# Reading a nanobody interface, one mutant at a time

The target is a nuclear transport factor 2 family protein from an unclassified Novosphingobium, possibly just one domain of it, and the binder is a nanobody. Every structure and outcome here comes from computation, with nothing checked at the bench.

Target sequence: MATPTELVTHFVDLWEKDDGFTEAVNSYFTDNTVWENHGLLTTTGKEQALGFYHEFSKATGMTGMKIDMLAIAETGNKVLTHRIDRIIDANGTEVMTVPVMGIFEIDNGKIAAWRDYFDTLKNSPPSQ

Starting nanobody: EVQLVESGGGLVQAGGSLRLSCVASGIITDRNILAWYRQPPGNERDWVATIWGIRLFYADSVKGRFTVSRDNAKNTLYLQMNSLEPEDTATYYCWDLLRSIWGQGTLVTVSS

The two are predicted to dock like this:
């Protein structure tokens, strides 16, 4: 019997496998799952989530991820995570490193909502 | 309903340079994920470069030769293309990932 924490841990562990994000979404999302990248965009359901993931992967050269789970805590049906998400390209280069605070809402063994909070702005200098 | 308009394409000799512009009709900020793609004649559209805040991403085929940048005050994305090769011949498109919009494209032809 999986706890909400065990479910989220397995969901995130899948991201590191080949095609693992797709497997994770297919396993744990419903057609109503809300995935919020706070300050950036929000998707609803599997198709929108995988569509965004695919386009993001193309636009960054991402082929894989490495995730450091720094902390995880559970309150009721909610799971809070403090992570470092590392985006890896085909050459094995870490092209982006993102500290993330995330919250997952679990319902009937599925993710009902997933909200990631991270710095969506890397301040550029004013135009030179 | 933001629109993207590319310009700056043309004919250039191998080894030459061009600067492409993409003007957005709406506000762009450092939160926007903006990219250049290109479609060589008879081929699929290929990713070229992306800018997101201070993060810059390049396809291996253009690293060291192309530079993506933007001017938020002008709502404009740029692609500086140096050391052009005939294989760089393509229609170049800008793409706003978050809005899911494409420009209409600007043709670059690199002659040998």
């Amino acid at each position: 019997m999986a706890t909400p924490t065990e479910l989220v841990t397995h969901f995130v562990d899948l991201w590191e496998k080949d095609d693992g994000f797709t497997e994770a979404v297919n396993s744990y999302f419903t057609d109503n799952t809300v995935w919020e990248n706070h300050g950036l965009l929000t998707t609803t359901g599997k198709e929108q989530a995988l569509g965004f993931y695919h386009e993001f992967s193309k636009a960054t050269g991402m082929t894989g991820m490495k995730i450091d789970m720094l902390a995880i805590a559970e309150t009721g049906n909610k799971v809070l995570t403090h992570r470092i998400d590392r985006i890896i390209d085909a050459n094995g280069t870490e092209v982006m490193t993102v500290p993330v605070m995330g919250i997952f809402e679990i319902d009937n063994g599925k993710i009902a909502a997933w909200r990631d909070y991270f710095d969506t702005l890397k301040n550029s200098p004013p135009s030179q | 309903e933001v629109q993207l308009v590319e310009s700056g394409g043309g004919l250039v000799q191998a080894g030459g340079s061009l600067r492409l512009s993409c003007v957005a009709s709406g506000i762009i900020t450092d939160r926007n994920i903006l990219a250049w793609y290109r479609q060589p004649p008879g081929n699929e559209r290929d990713w070229v470069a992306t800018i997101w805040g201070i993060r810059l991403f390049y396809a291996d085929s253009v690293k060291g030769r192309f530079t993506v940048s933007r001017d938020n005050a002008k709502n404009t994305l740029y692609l500086q293309m140096n050391s052009l090769e005939p294989e760089d011949t393509a229609t170049y498109y800008c793409w706003d990932l978050l809005r899911s919009i494409w420009g209409q494209g600007t043709l670059v032809t690199v002659s040998s």

Numbering runs sequentially along each chain, without an antibody scheme. Replacements always refer to the binder.

In CDR2, binder W52 lies against target L40, F56, M96 and F118 and hydrogen bonds to the backbone of target T120. Binder F57 covers target T60, V95 and M96, while binder I54 and R55 touch target S124 and M96, respectively. CDR1 contributes R31 and I33 around target G39 and L40. In CDR3, binder L97 meets target F52 and E55, and binder L98 meets target L40 and L41. Framework W47 lies along target K58 to G61.

## Mutant 1: R55K

In the R55K mutant, the predicted bond with the target is much weaker than in the starting design. The CDR2 arginine rests against target M96, whereas the lysine version cannot be placed reliably. Both are positive, so charge alone is apparently not enough.

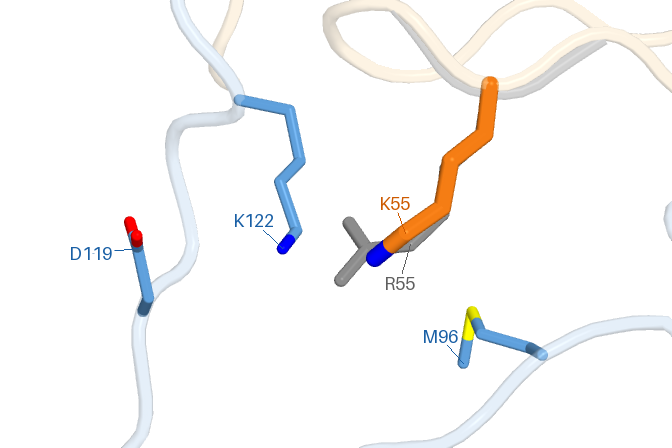
R55K laid onto the earlier pose near target M96, D119 and K122, with the old side chain gray, the new one orange and target residues blue. Each close-up shows one of several predicted models, with close polar atoms joined by dashes; only those that persist from model to model count as bonds in the text.

## Mutant 2: D30G, W52L, R55Y, F57S

With these four replacements, the predicted binding outlook is negative. No trustworthy complex emerges. Shrinking W52 and F57 removes two rings that lie against target M96, a plausible cost, but the replacements cannot be judged separately here.

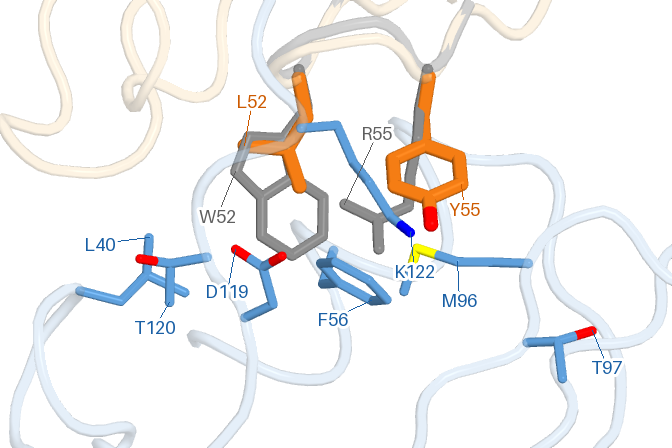
W52L and R55Y laid onto the earlier pose, with target L40, F56, M96 and T120.

## Mutant 3: F57Y

What F57Y is expected to do to binding is weaken it sharply. The phenylalanine sits against target T60, V95 and M96, and adding just a hydroxyl leaves the binding position uncertain. This largely nonpolar spot may have neither room nor a partner for that group.

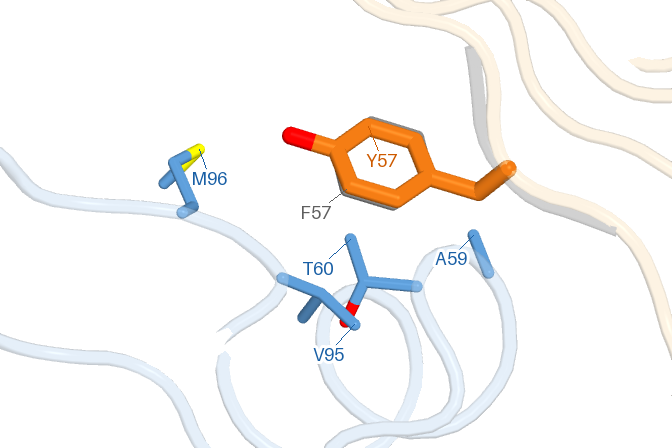
F57Y laid onto the earlier pose beside target A59, T60, V95 and M96.

## Mutant 4: D30K, R31M, I33T, L98W

Predicted engagement of the target by this mutant wanes, and its placement is unresolved. Binder R31 loses the group suited to hydrogen bonding with the target G39 backbone. Binder I33 and L98, both against target L40, become more polar and bulkier, respectively. Any of these, or the charge reversal at binder D30, could contribute.

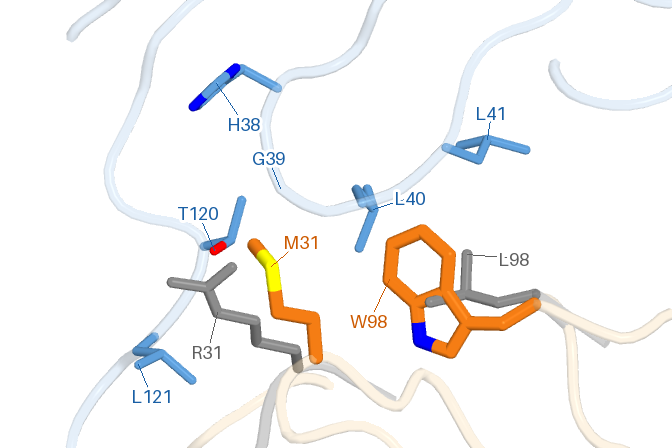
L98W and R31M laid onto the earlier pose near target G39, L40, L41 and L121.

## Mutant 5: F57N

With F57N, the modelled bond is far weaker than in the best design so far, still the starting one. No dependable arrangement is found. A small polar amide is probably a poor substitute for a ring covering target V95 and M96.

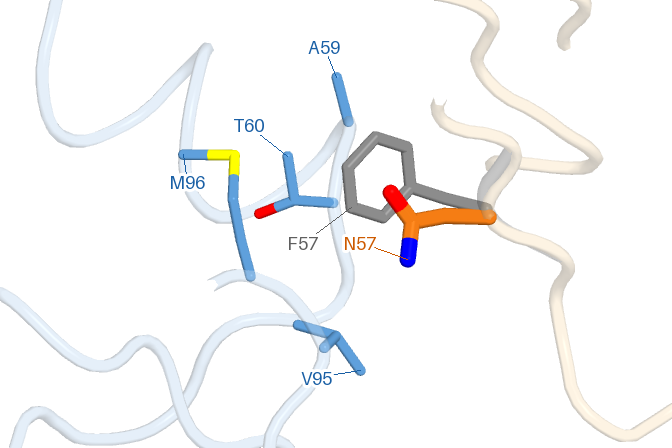
F57N laid onto the earlier pose beside target T60, V95 and M96.

## Mutant 6: F57S

The computed binding outlook for F57S is strongly negative. Again the complex is ill defined. Serine offers almost none of the nonpolar surface that phenylalanine presents to target T60, V95 and M96.

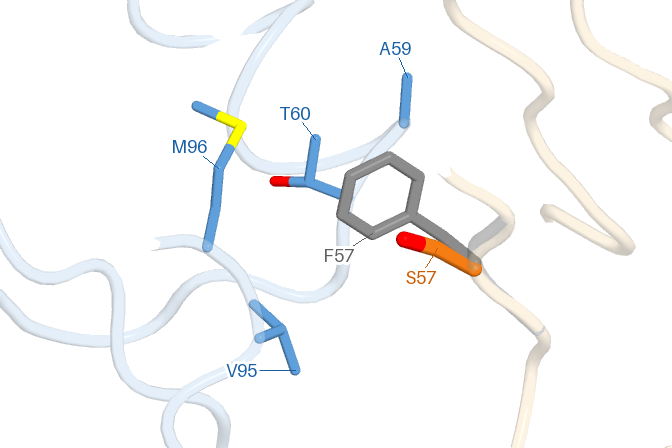
F57S laid onto the earlier pose, with target A59, T60, V95 and M96.

## Mutant 7: S100K

S100K is predicted to strengthen binding greatly, and it becomes the best design so far. Neither serine nor lysine at this CDR3 position touches the target consistently, so contacts do not explain the gain. An effect on loop shape or overall charge is only a guess.

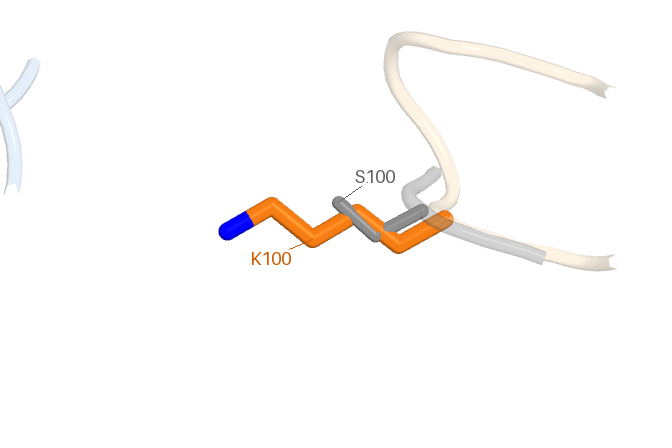
S100K, with no target residue close enough to draw.

## Mutant 8: N32S, R55Y, F57Y, L98I

Modelled engagement by this mutant falls steeply relative to the S100K design. Binder Y55 adds contacts with target V98 and T120 and a hydrogen bond to the target T97 backbone, and binder I54 gains a backbone bond with target T120. Binder I98 keeps the leucine's partners, and S32 stays clear. However, binder Y57 loses target M96, and binder W47 loses target K58. F57Y is a reasonable suspect, given its result alone.

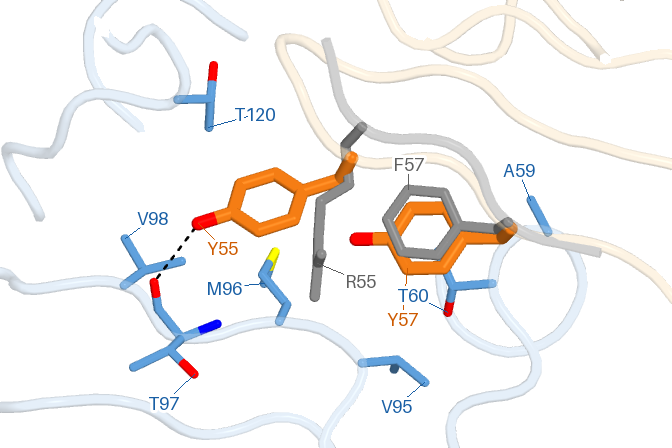
R55Y and F57Y near target T60, V95, M96, T97 and V98.

## Mutant 9: L98P

In the L98P mutant, the predicted bond is weaker than in the best design so far. Leucine reaches both target L40 and L41, but proline reaches only L41. Binder D30 and W95 gain contacts with target L121 and E55, respectively, which apparently do not make up for lost nonpolar contact or a more constrained CDR3.

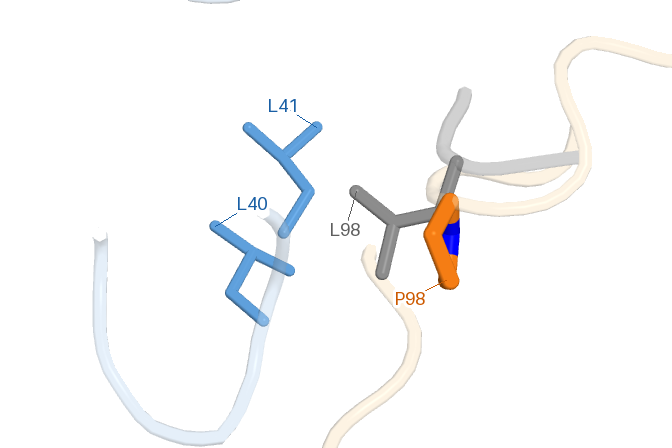
L98P beside target L40 and L41.

## Mutant 10: I54Q, R55K, F57Y, W95E

The predicted binding outlook for this set is very poor, and no credible binding position emerges. R55K and F57Y each had that effect alone, so we learn little about I54Q or about W95E, which replaces a residue only grazing target E55.

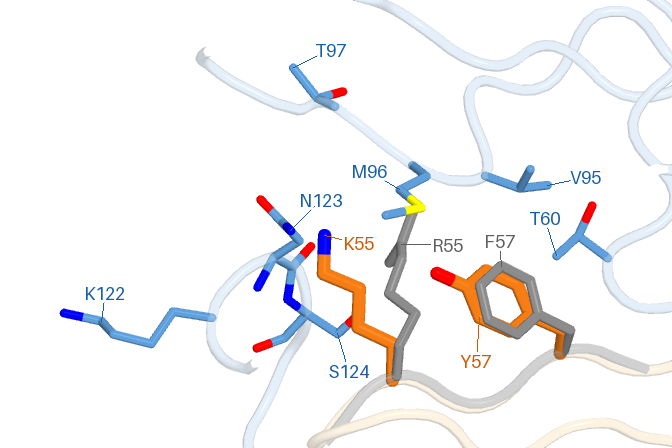
F57Y and R55K laid onto the earlier pose near target T60, V95, M96 and K122.

## Mutant 11: I54Q

What I54Q does to predicted binding is strengthen it, and it joins S100K in the best design so far. Isoleucine touches target S124 and P125. Glutamine keeps only S124, but neighbouring binder R55 gains a hydrogen bond to the target T120 backbone. A polar side chain may suit this edge of the site and let CDR2 settle closer.

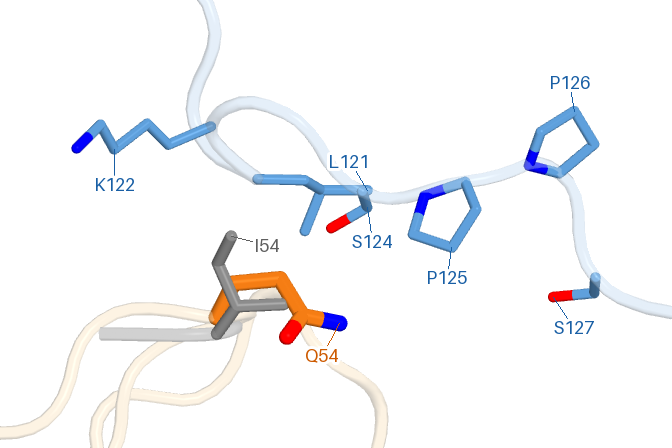
I54Q near target K122, S124, P125 and P126.

## Mutant 12: R55Y

Computed engagement by the R55Y mutant drops sharply. The arginine here touches target M96 and K122 and hydrogen bonds to the backbones of target D119 and T120. Tyrosine keeps M96 but trades the rest for a bond to the target T97 backbone. Binder W52 also loses its bond to target T120, so that stretch seems less well anchored.

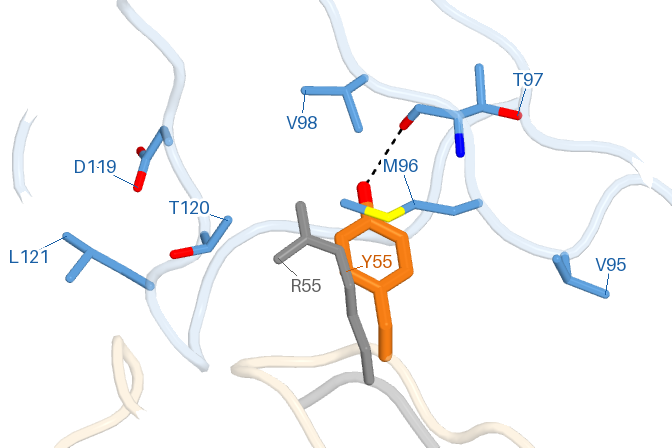
R55Y among target M96, T97, D119 and T120.

## Mutant 13: D30N, Q54K, F57Y, L97I

With these replacements, the modelled bond is much weaker than in the best design so far. The nanobody sits differently: its Y57 now lies at target L41 and T42, and its I97 meets target L40 instead of F52 and E55. Binder N30 and K54 have no lasting contact. No single replacement can be assigned the shift.

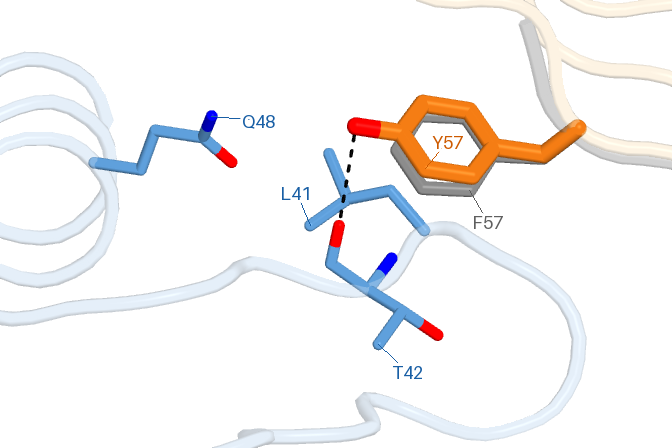
F57Y with the old binder laid onto the new pose, near target L41, T42 and Q48.

## Mutant 14: D30G, N32S, R55Y, L98V

The predicted binding outlook for this combination is positive, and all four replacements enter the best design so far. Binder G30 only brushes target L121, S32 stays clear, and V98 keeps target L40 and L41.

As in mutant 12, binder Y55 bonds to the target T97 backbone and binder W52 loses its bond to target T120. This time, though, Y55 also touches that threonine, and binder Q54 forms a backbone-to-backbone hydrogen bond with it. The accompanying replacements may let the loops accommodate tyrosine, but none can be credited individually.

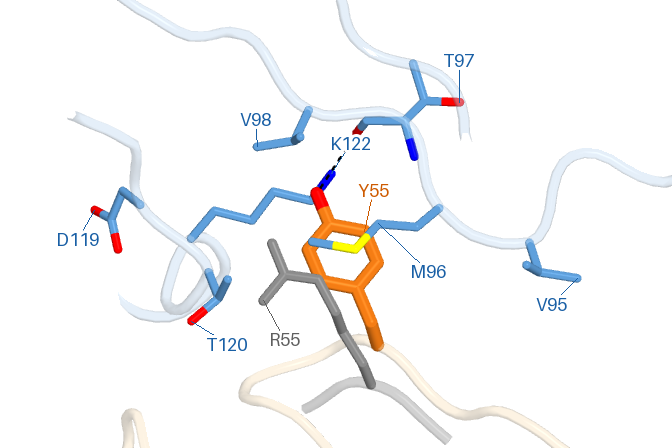
R55Y with target M96, T97, V98 and T120.

## Mutant 15: F57H

F57H is expected to weaken binding severely. The contacts with target T60, V95 and M96 give way to an uncertain complex. Histidine is aromatic but smaller and more polar, so a ring alone does not seem sufficient.

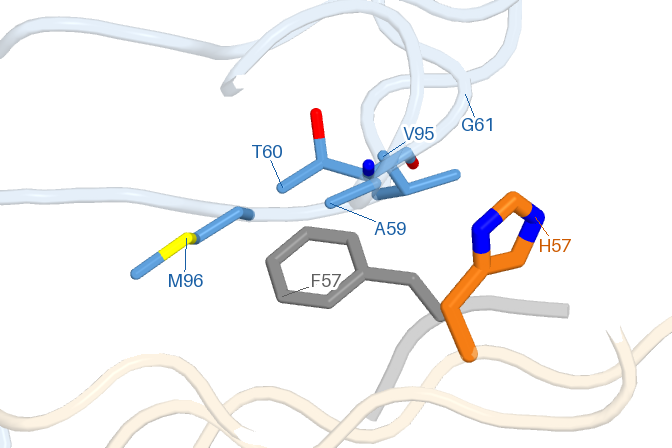
F57H beside target T60, G61, V95 and M96.

## Mutant 16: G53S

Predicted engagement by the G53S mutant declines steeply. The CDR2 glycine only skims target T120 and L121. Serine hydrogen bonds to both, while binder W47 loses target K58. Even a small side chain may strain the loop or tilt the nanobody, outweighing the added bonds.

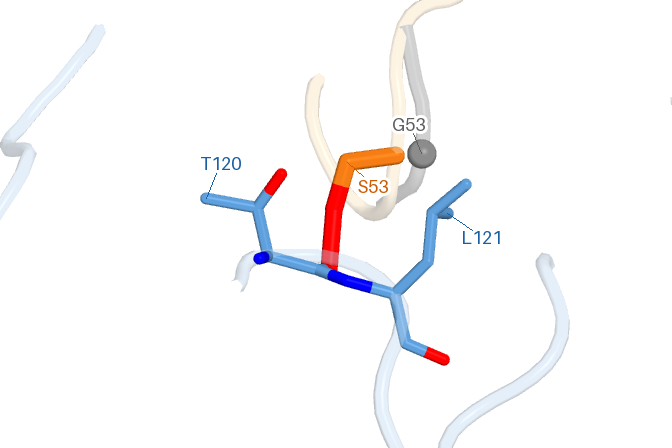
G53S against target T120 and L121.

## The final design

The overall best is mutant 14, carrying D30G, N32S, I54Q, R55Y, L98V and S100K. It is predicted to bind far better than the start, with a confidently modelled interface.

Final sequence: EVQLVESGGGLVQAGGSLRLSCVASGIITGRSILAWYRQPPGNERDWVATIWGQYLFYADSVKGRFTVSRDNAKNTLYLQMNSLEPEDTATYYCWDLVRKIWGQGTLVTVSS

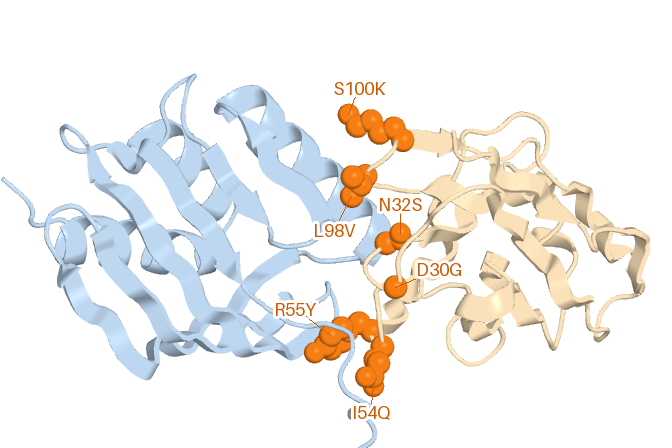
The final complex, with the target pale blue, the binder pale orange and side chains that differ from the start as orange spheres.

## What this target wants

The predictions favor a nonpolar centre, with binder W52 against target L40, F56, M96 and F118, and binder F57 against target T60, V95 and M96. Tyrosine, asparagine, serine and histidine all fare badly at binder position 57. Binder I33 and a leucine or valine at 98 cover target L40, where proline falls short. Binder W47 and L97 hold the target's helical side, though neither was varied alone.

Around that centre, the models favor hydrogen bonds to the target backbone near T97 and T120, glutamine at binder position 54 and glycine at 53. Binder position 55 depends on context: arginine beats lysine and tyrosine in single replacements, while tyrosine comes out ahead only alongside D30G, N32S and L98V. Lysine at binder position 100 is favored despite having no steady partner. Avoid judging a replacement by added contacts alone, since these can coincide with losses elsewhere.